The target is PhoP, a two-component alkaline phosphatase synthesis response regulator from Flavobacteriaceae.

Target sequence: MGKKILVVDDDPFLGEMIKDMLEWYEYDIVLSKTACDTVENSISNNVDLIILDKLISGTDGTEVCQWIRGNDETNAIPILMMTAMHEAREVCLEAGATDFISKPFEMEAFVTAVKNLTE

Starting minibinder sequence: MSPEERRAQRIIREAARLAEKLKENQQTLKALHRSARRKLRRLIAAGGPVSPARKRDMRALVRIADRFARYQKKLNRRLRRRYRRLLRELG

Predicted starting complex, target first:
Amino acid sequence: MGKKILVVDDDPFLGEMIKDMLEWYEYDIVLSKTACDTVENSISNNVDLIILDKLISGTDGTEVCQWIRGNDETNAIPILMMTAMHEAREVCLEAGATDFISKPFEMEAFVTAVKNLTE
Amino acid sequence: MSPEERRAQRIIREAARLAEKLKENQQTLKALHRSARRKLRRLIAAGGPVSPARKRDMRALVRIADRFARYQKKLNRRLRRRYRRLLRELG
């Protein structure tokens, strides 16, 4: 059984495509379309990585990073942030993201980023 | 600036951020679809008997391509609905 990854993004199509792609690489994927339950979902599913969109139905993904880092049970979980092309690297890392990937991204680059954070 | 103008500015900025996110997601879905099609073509070109593992890989890649096709159709409808909503909210 592969590593478990929580994907948080309110776009129904990108999230499903990421799920199909990562499952092909033998990851176990949990999709969430809401930001507010990210900490709870991380704990209940015992996730190894959180993939997080920068904008989730009006919530800034950097706030979610801060919630994760502020909880003793989740503060060490790697976070890969999916960001807009124009967003500063420093903003994501200051909020507690482990790494980021700019949209648009290709499959190989995305899977490499995921492998680097789950190995 | 009046309260009404301030509210209208927030609505316009929020709509612009959402539209940009949807555009970037469309570009990402295009890139992922292109990658999946490339991998599928390589699997077909390799030839030989279709093992159960190879069949699973082909099914996964076909699902990705099919999802992309459905997304393209729905994205245009979603963008049009959001513009209509914005116009109604602005009066």
């Amino acid at each position: 059984m592969g590593k478990k990854i929580l994907v948080v993004d309110d776009d129904p199509f990108l999230g499903e495509m990421i799920k199909d792609m990562l499952e092909w690489y033998e990851y176990d994927i949990v999709l969430s379309k809401t930001a507010c339950d990210t900490v709870e979902n991380s704990i209940s599913n015992n996730v190894d990585l959180i993939i997080l969109d920068k904008l989730i139905s009006g919530t800034d993904g950097t706030e979610v990073c801060q919630w994760i880092r502020g909880n003793d049970e989740t503060n060490a979980i790697p976070i890969l942030m999916m960001t807009a092309m124009h967003e500063a690297r420093e903003v994501c890392l200051e909020a507690g993201a482990t790494d980021f990937i700019s949209k648009p991204f290709e499959m190989e680059a995305f899977v490499t980023a995921v492998k680097n954070l789950t190995e | 600036m009046s309260p009404e103008e301030r509210r209208a500015q927030r609505i316009i900025r929020e709509a612009a951020r959402l539209a940009e996110k949807l555009k970037e997601n469309q570009q990402t879905l295009k890139a992922l679809h292109r990658s999946a099609r490339r991998k599928l073509r390589r699997l077909i070109a390799a030839g030989g008997p279709v093992s159960p593992a190879r069949k699973r890989d082909m099914r996964a890649l076909v699902r990705i391509a099919d999802r992309f096709a459905r997304y393209q159709k729905k994205l245009n409808r979603r963008l049009r609905r959001r513009y209509r909503r914005l116009l109604r909210e602005l009066g």

Every structure and outcome here is a computational prediction, not a laboratory measurement.

If the binder takes on L to M at position 29 and A to F at position 36, its engagement with the target is predicted to improve. In the binder's first helix, M29 keeps leucine's contacts with target F13, L14 and M17. Binder A36 only grazes target M107, whereas F36 rests against M21, W24 and M107. Fuller coverage of this hydrophobic patch may explain the gain, though neither replacement is tested alone here. This variant becomes the baseline, the design on which subsequent replacements are made.

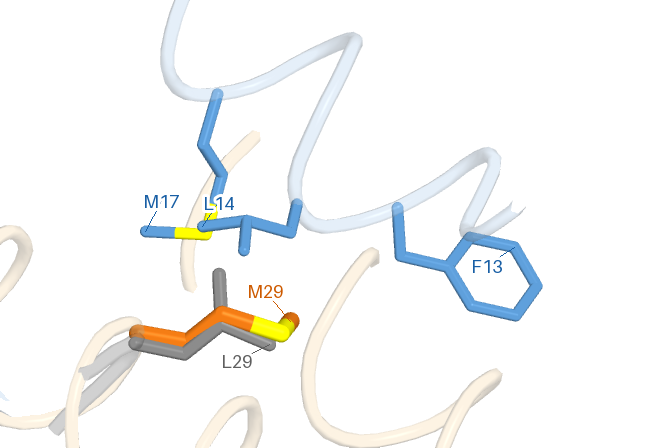
L to M at position 29, with the old side chain in gray, the new one in orange, and target F13, L14 and M17 in blue. Each close-up shows one of several predicted models, with close polar atoms joined by dashes; a bond that most other predictions lack is treated as absent in the text.

Replacing R with W at position 67, in the second helix, sharply reduces predicted affinity. Arginine forms a salt bridge with target D20, while tryptophan lies against target F13 and E16. Binder R63 picks up D20, but binder F68 loses touch with it, and the rearranged contacts appear to be a poor exchange. The baseline stands.

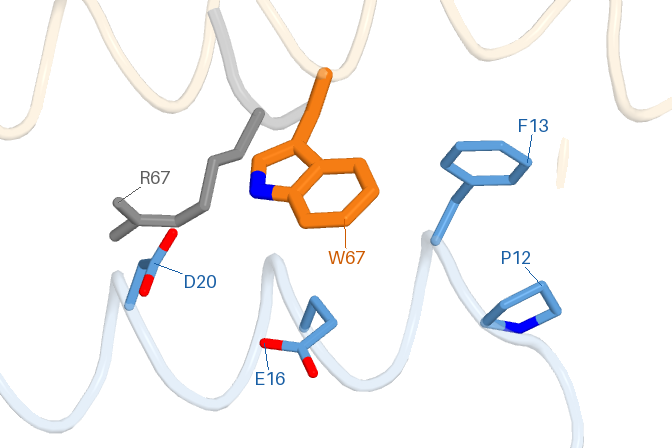
R to W at position 67 near target F13, E16 and D20, with the old binder laid onto the new pose.

With K to D at position 39 and F to Y at position 68, the binder is expected to bind much less well. Binder K39 leans on target W24, but the shorter aspartate only brushes M107. Binder Y68 keeps target M17 and loses D20. Either loss could matter, and neither replacement is kept.

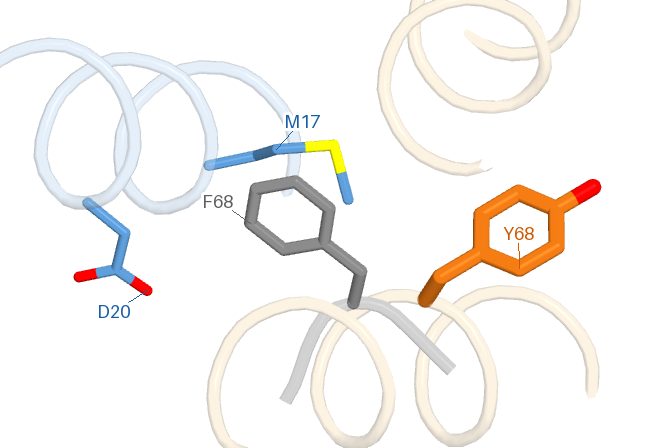
F to Y at position 68, beside target M17 and D20.

If the binder takes on F to Y at position 36 and I to A at position 64, its modelled engagement is severely impaired. Tyrosine retains only target M107, giving up M21 and W24, and alanine loses isoleucine's contact with that same W24. A hydroxyl may fit this nonpolar patch poorly, or the smaller residue may leave a gap. Both replacements are dropped.

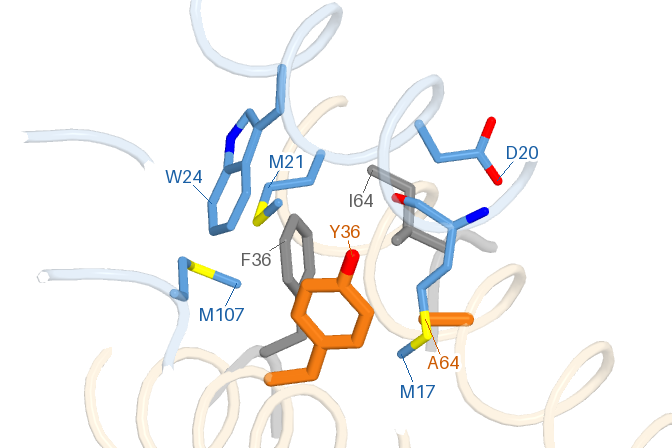
F to Y at position 36 and I to A at position 64, with target M17, D20, M21, W24 and M107.

The pair K to R at position 39 and I to Y at position 64 greatly lowers predicted affinity. Both positions let go of target W24. Arginine instead hydrogen-bonds to target Y25 and touches M107, while tyrosine finds no stable partner. Binder F36 also loses target M21, suggesting that the added bulk disturbs nearby packing. The baseline is unchanged.

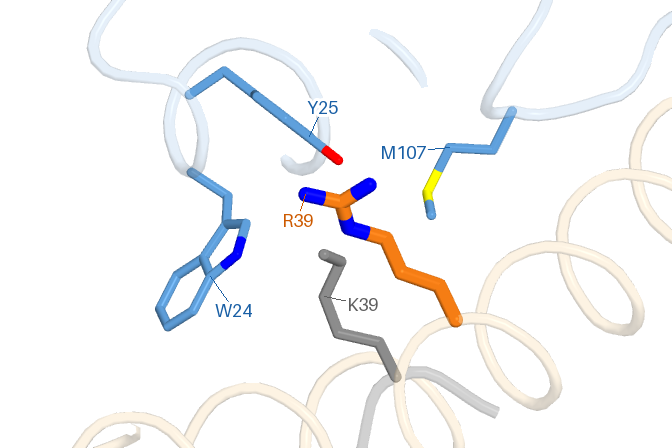
K to R at position 39, with target W24, Y25 and M107.

With T to G at position 28 and D to R at position 57, predicted binding is far weaker. In the baseline, binder T28 nestles against target L14, P104 and F105, and binder D57 touches target W24. The variant cannot be placed reliably on the target, so its contacts are unknown. Glycine removes a side chain and tends to destabilize helices, but its effect cannot be separated from the charge reversal. The variant is set aside.

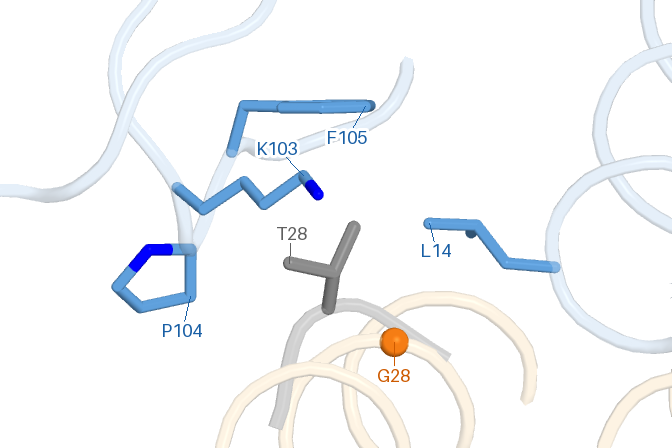
T to G at position 28 near target L14, P104 and F105, with the variant laid onto the earlier design's pose.

If the binder takes on K to D at position 74, its engagement is predicted to weaken. Both side chains touch target F13. Binder R78 gains a salt bridge with target D11, while binder T28 loses target L14. These mixed changes do not settle the cause, though a negative charge may be unwelcome near so acidic a surface. The baseline keeps K74.

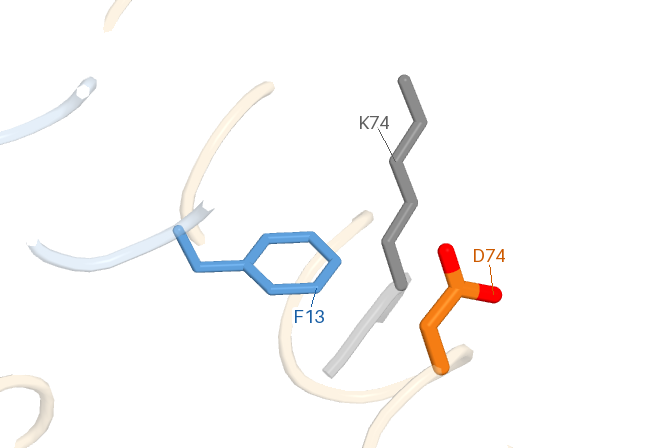
K to D at position 74, beside target F13.

The replacement R to Y at position 67 strongly reduces computed affinity. Tyrosine contacts target E16, M17 and D20, but offers D20 a hydrogen bond in place of a salt bridge. Binder L61 and I64 also come away from target W24. Both aromatic replacements thus suggest that extra packing here does not make up for a positive charge, and the binder keeps R67.

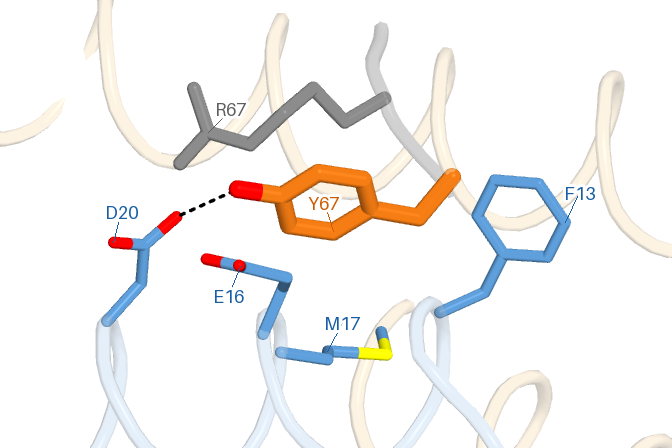
R to Y at position 67 near target F13, E16, M17 and D20, with the old binder laid onto the new pose.

With Y to L at position 71, the binder is expected to bind better. Leucine preserves the contacts with target F13, E16 and M17 and gives up tyrosine's hydrogen bond to D20. One helical turn away, binder R67 gains a salt bridge with target E16. The smaller side chain plausibly supplies enough packing while leaving room for that charge pair. This variant is the new baseline.

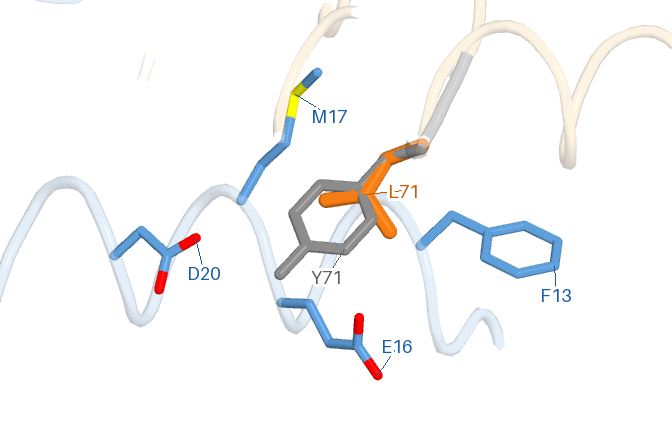
Y to L at position 71, with target F13, E16, M17 and D20.

If the binder takes on L to R at position 22 and Q to A at position 72, its predicted engagement falls steeply. Binder L22 only skims target D11, as binder Q72 does target M17, and neither new residue holds a contact. Such small losses do not explain so large an effect. Neither replacement is carried forward.

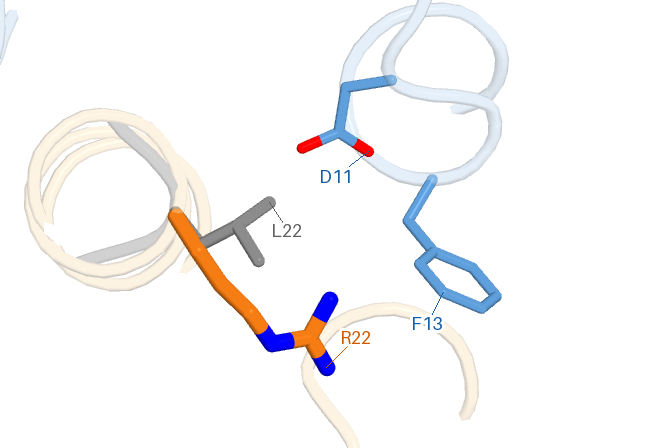
L to R at position 22, with target D11 and F13.

The replacement A to V at position 31 is roughly neutral for predicted affinity. Alanine sits at the edge of contact with target F105 and E106, and valine settles against E106. A little more nonpolar surface beside a charged residue apparently adds little, and the baseline keeps alanine.

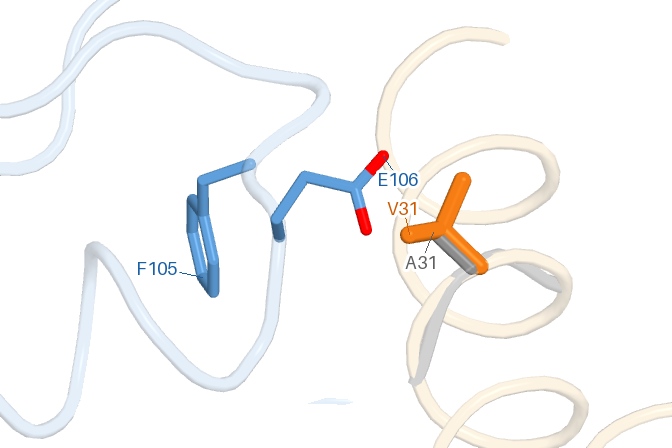
A to V at position 31, beside target F105 and E106.

With K to Q at position 39, the binder is expected to bind about equally well. In the current baseline, lysine hydrogen-bonds to target Y25 and lies against M107. Glutamine keeps M107 and hydrogen-bonds to target W24 instead. A long polar side chain seems sufficient here, even without a charge. The baseline retains lysine.

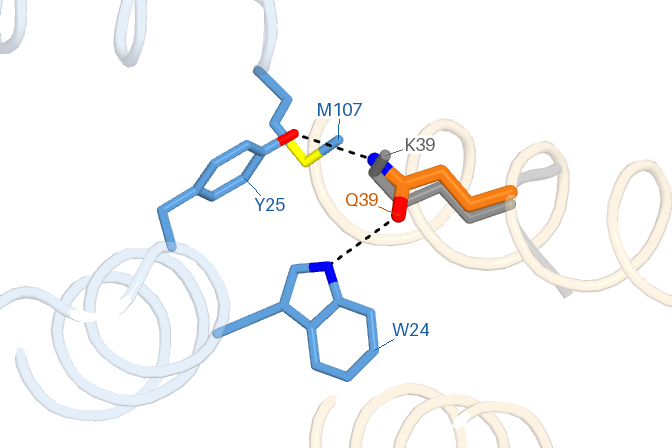
K to Q at position 39, with target W24, Y25 and M107.

If the binder takes on L to R at position 22 and M to L at position 29, its modelled engagement is greatly impaired. Arginine again has no lasting target contact, and the restored leucine touches target F13, L14 and M17 just as methionine does. In the binder's second helix, F68 loses target D20 and L71 loses target M17. Since the replacements come together, this does not show that methionine is essential. The baseline holds.

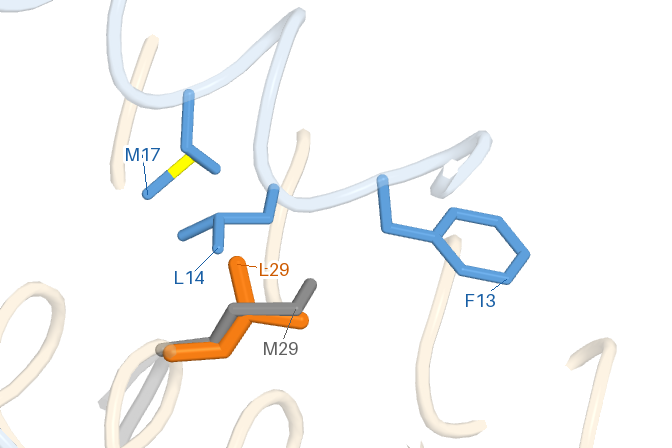
M to L at position 29, with target F13, L14 and M17.

Combining L to R at position 22 with L to A at position 79 reduces predicted affinity. Position 79 has no consistent target contact before or after, and position 22 loses its faint one with target D11. Next door, binder K21 loses its salt bridge with target D9 and its packing against L55, which suggests an indirect disturbance. The variant is discarded.

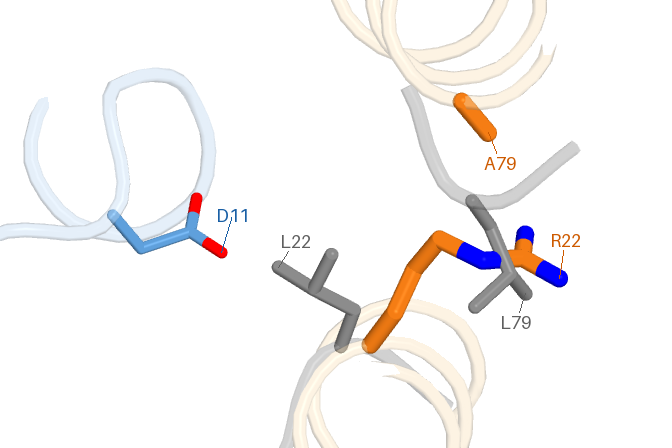
L to R at position 22 and L to A at position 79, with target D11.

With N to K at position 25, the binder is predicted to bind less well. Asparagine hydrogen-bonds to target D11 and K103. The new lysine reaches the target's acidic cluster of D9, D10 and D53, but binder K21 loses its own bridges to D9 and D53. The newcomer also sits near the like charge of target K103. It appears to compete for a site already served, and the binder keeps N25.

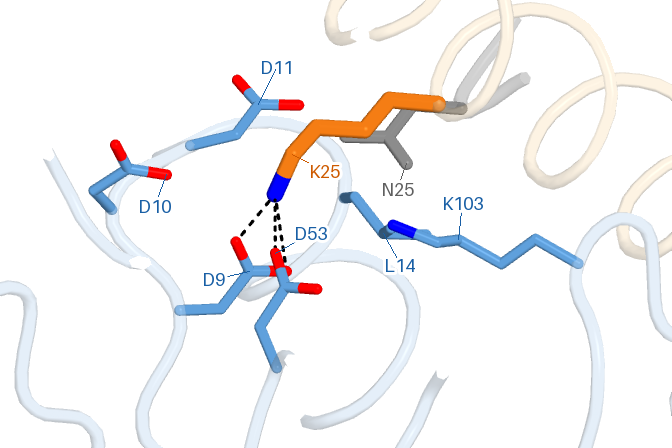
N to K at position 25, with target D9, D10, D11, L14, D53 and K103.

If the binder takes on Q to R at position 9, its engagement is expected to stay about the same. This position lies early in the first helix, where neither side chain makes a sustained target contact, so the added charge presumably has no partner. The baseline keeps glutamine.

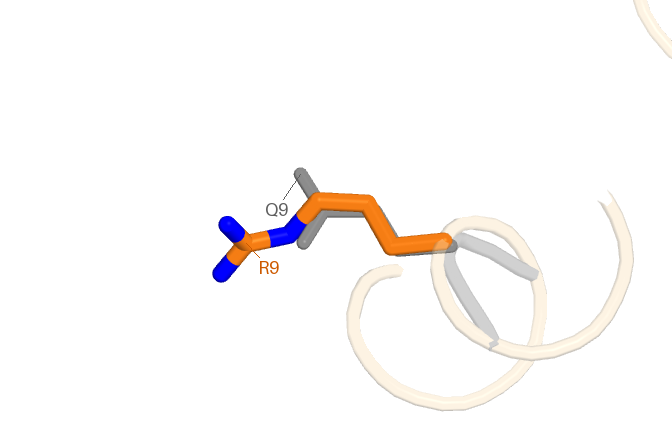
Q to R at position 9, with no target residue close enough to be drawn.

The pair E to F at position 24 and I to K at position 64 enhances predicted affinity. Phenylalanine keeps glutamate's contacts with target A84 and K103 and adds the nonpolar M85 and P104. Position 64 leaves target W24, and its lysine lies along M17 and forms salt bridges with E16 and D20, taking them over from binder R67. Broader packing, a better placed charge or both could account for the gain. Both replacements enter the baseline.

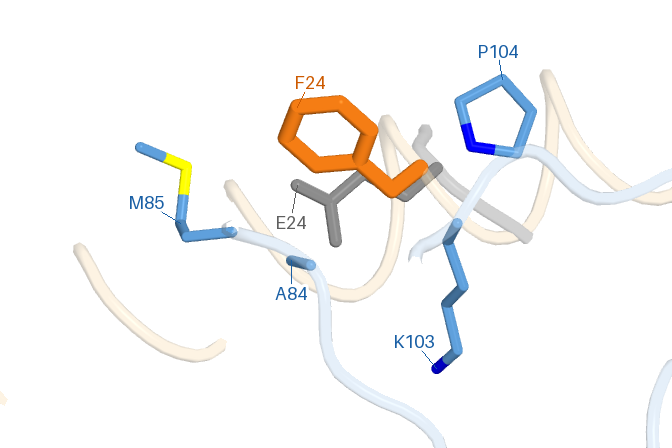
E to F at position 24, with target A84, M85, K103 and P104.

With L to R at position 22 alone, the binder is expected to bind far worse. Leucine makes only glancing contact with target D11, yet the variant has no reliable modelled position on the target. Every variant carrying this arginine fares worse, and here it is sufficient by itself. Leucine may support the binder's own fold, although the interface contacts cannot establish that. The replacement is rejected.

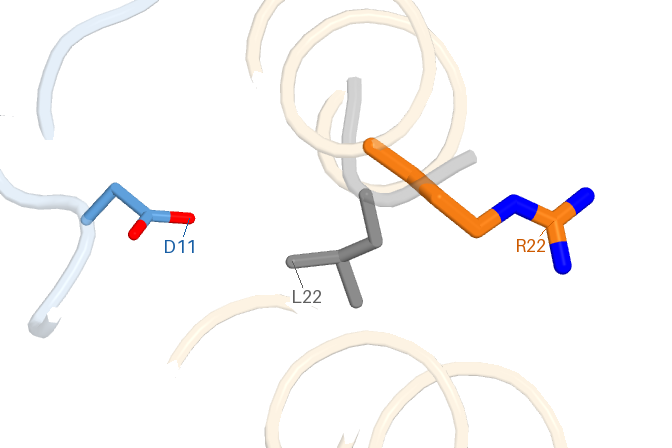
L to R at position 22 near target D11, with the variant laid onto the earlier design's pose.

The best design overall carries E to F at position 24, L to M at position 29, A to F at position 36, I to K at position 64 and Y to L at position 71. It is predicted to bind far better than the starting design, and its interface is modelled with confidence.

Final sequence: MSPEERRAQRIIREAARLAEKLKFNQQTMKALHRSFRRKLRRLIAAGGPVSPARKRDMRALVRKADRFARLQKKLNRRLRRRYRRLLRELG

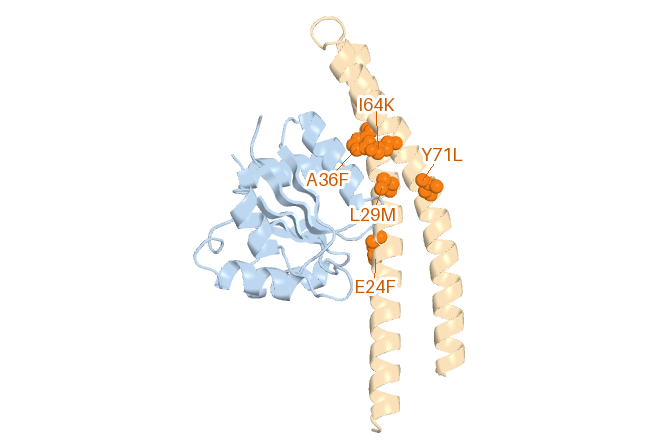
The whole final complex, with the target in pale blue, the binder in pale orange and the side chains that differ from the start as orange spheres.

The predictions favor a binder that covers the target's hydrophobic surface and places positive charges precisely beside its acidic groups. On the binder's first helix, F24 covers target A84, M85 and P104, while T28, M29, L32 and F36 follow the surface formed by target F13, L14, M17, M21, F105 and M107. On the second helix, binder L61, F68 and L71 add nonpolar packing from target W24 to F13. Leucine is preferred to tyrosine at position 71, whereas the support for binder F24, M29, F36 and K64 comes only from paired replacements.

Among the polar contacts, the favored arrangement has binder K21 at target D9, D10 and D53, with a neutral hydrogen-bonding residue, N25, beside it on the binder. Target E16 and D20 are met by a long positive side chain from binder position 64 or 67. There is latitude for valine at binder position 31, glutamine at 39 and arginine at 9.

The predictions disfavor arginine at binder position 22, a competing lysine at 25, tryptophan or tyrosine at 67 and aspartate at 74. Less certainly, because they occur only in pairs, they also argue against glycine at 28, tyrosine at 36 or 68, aspartate or arginine at 39, arginine at 57, and alanine or tyrosine at 64.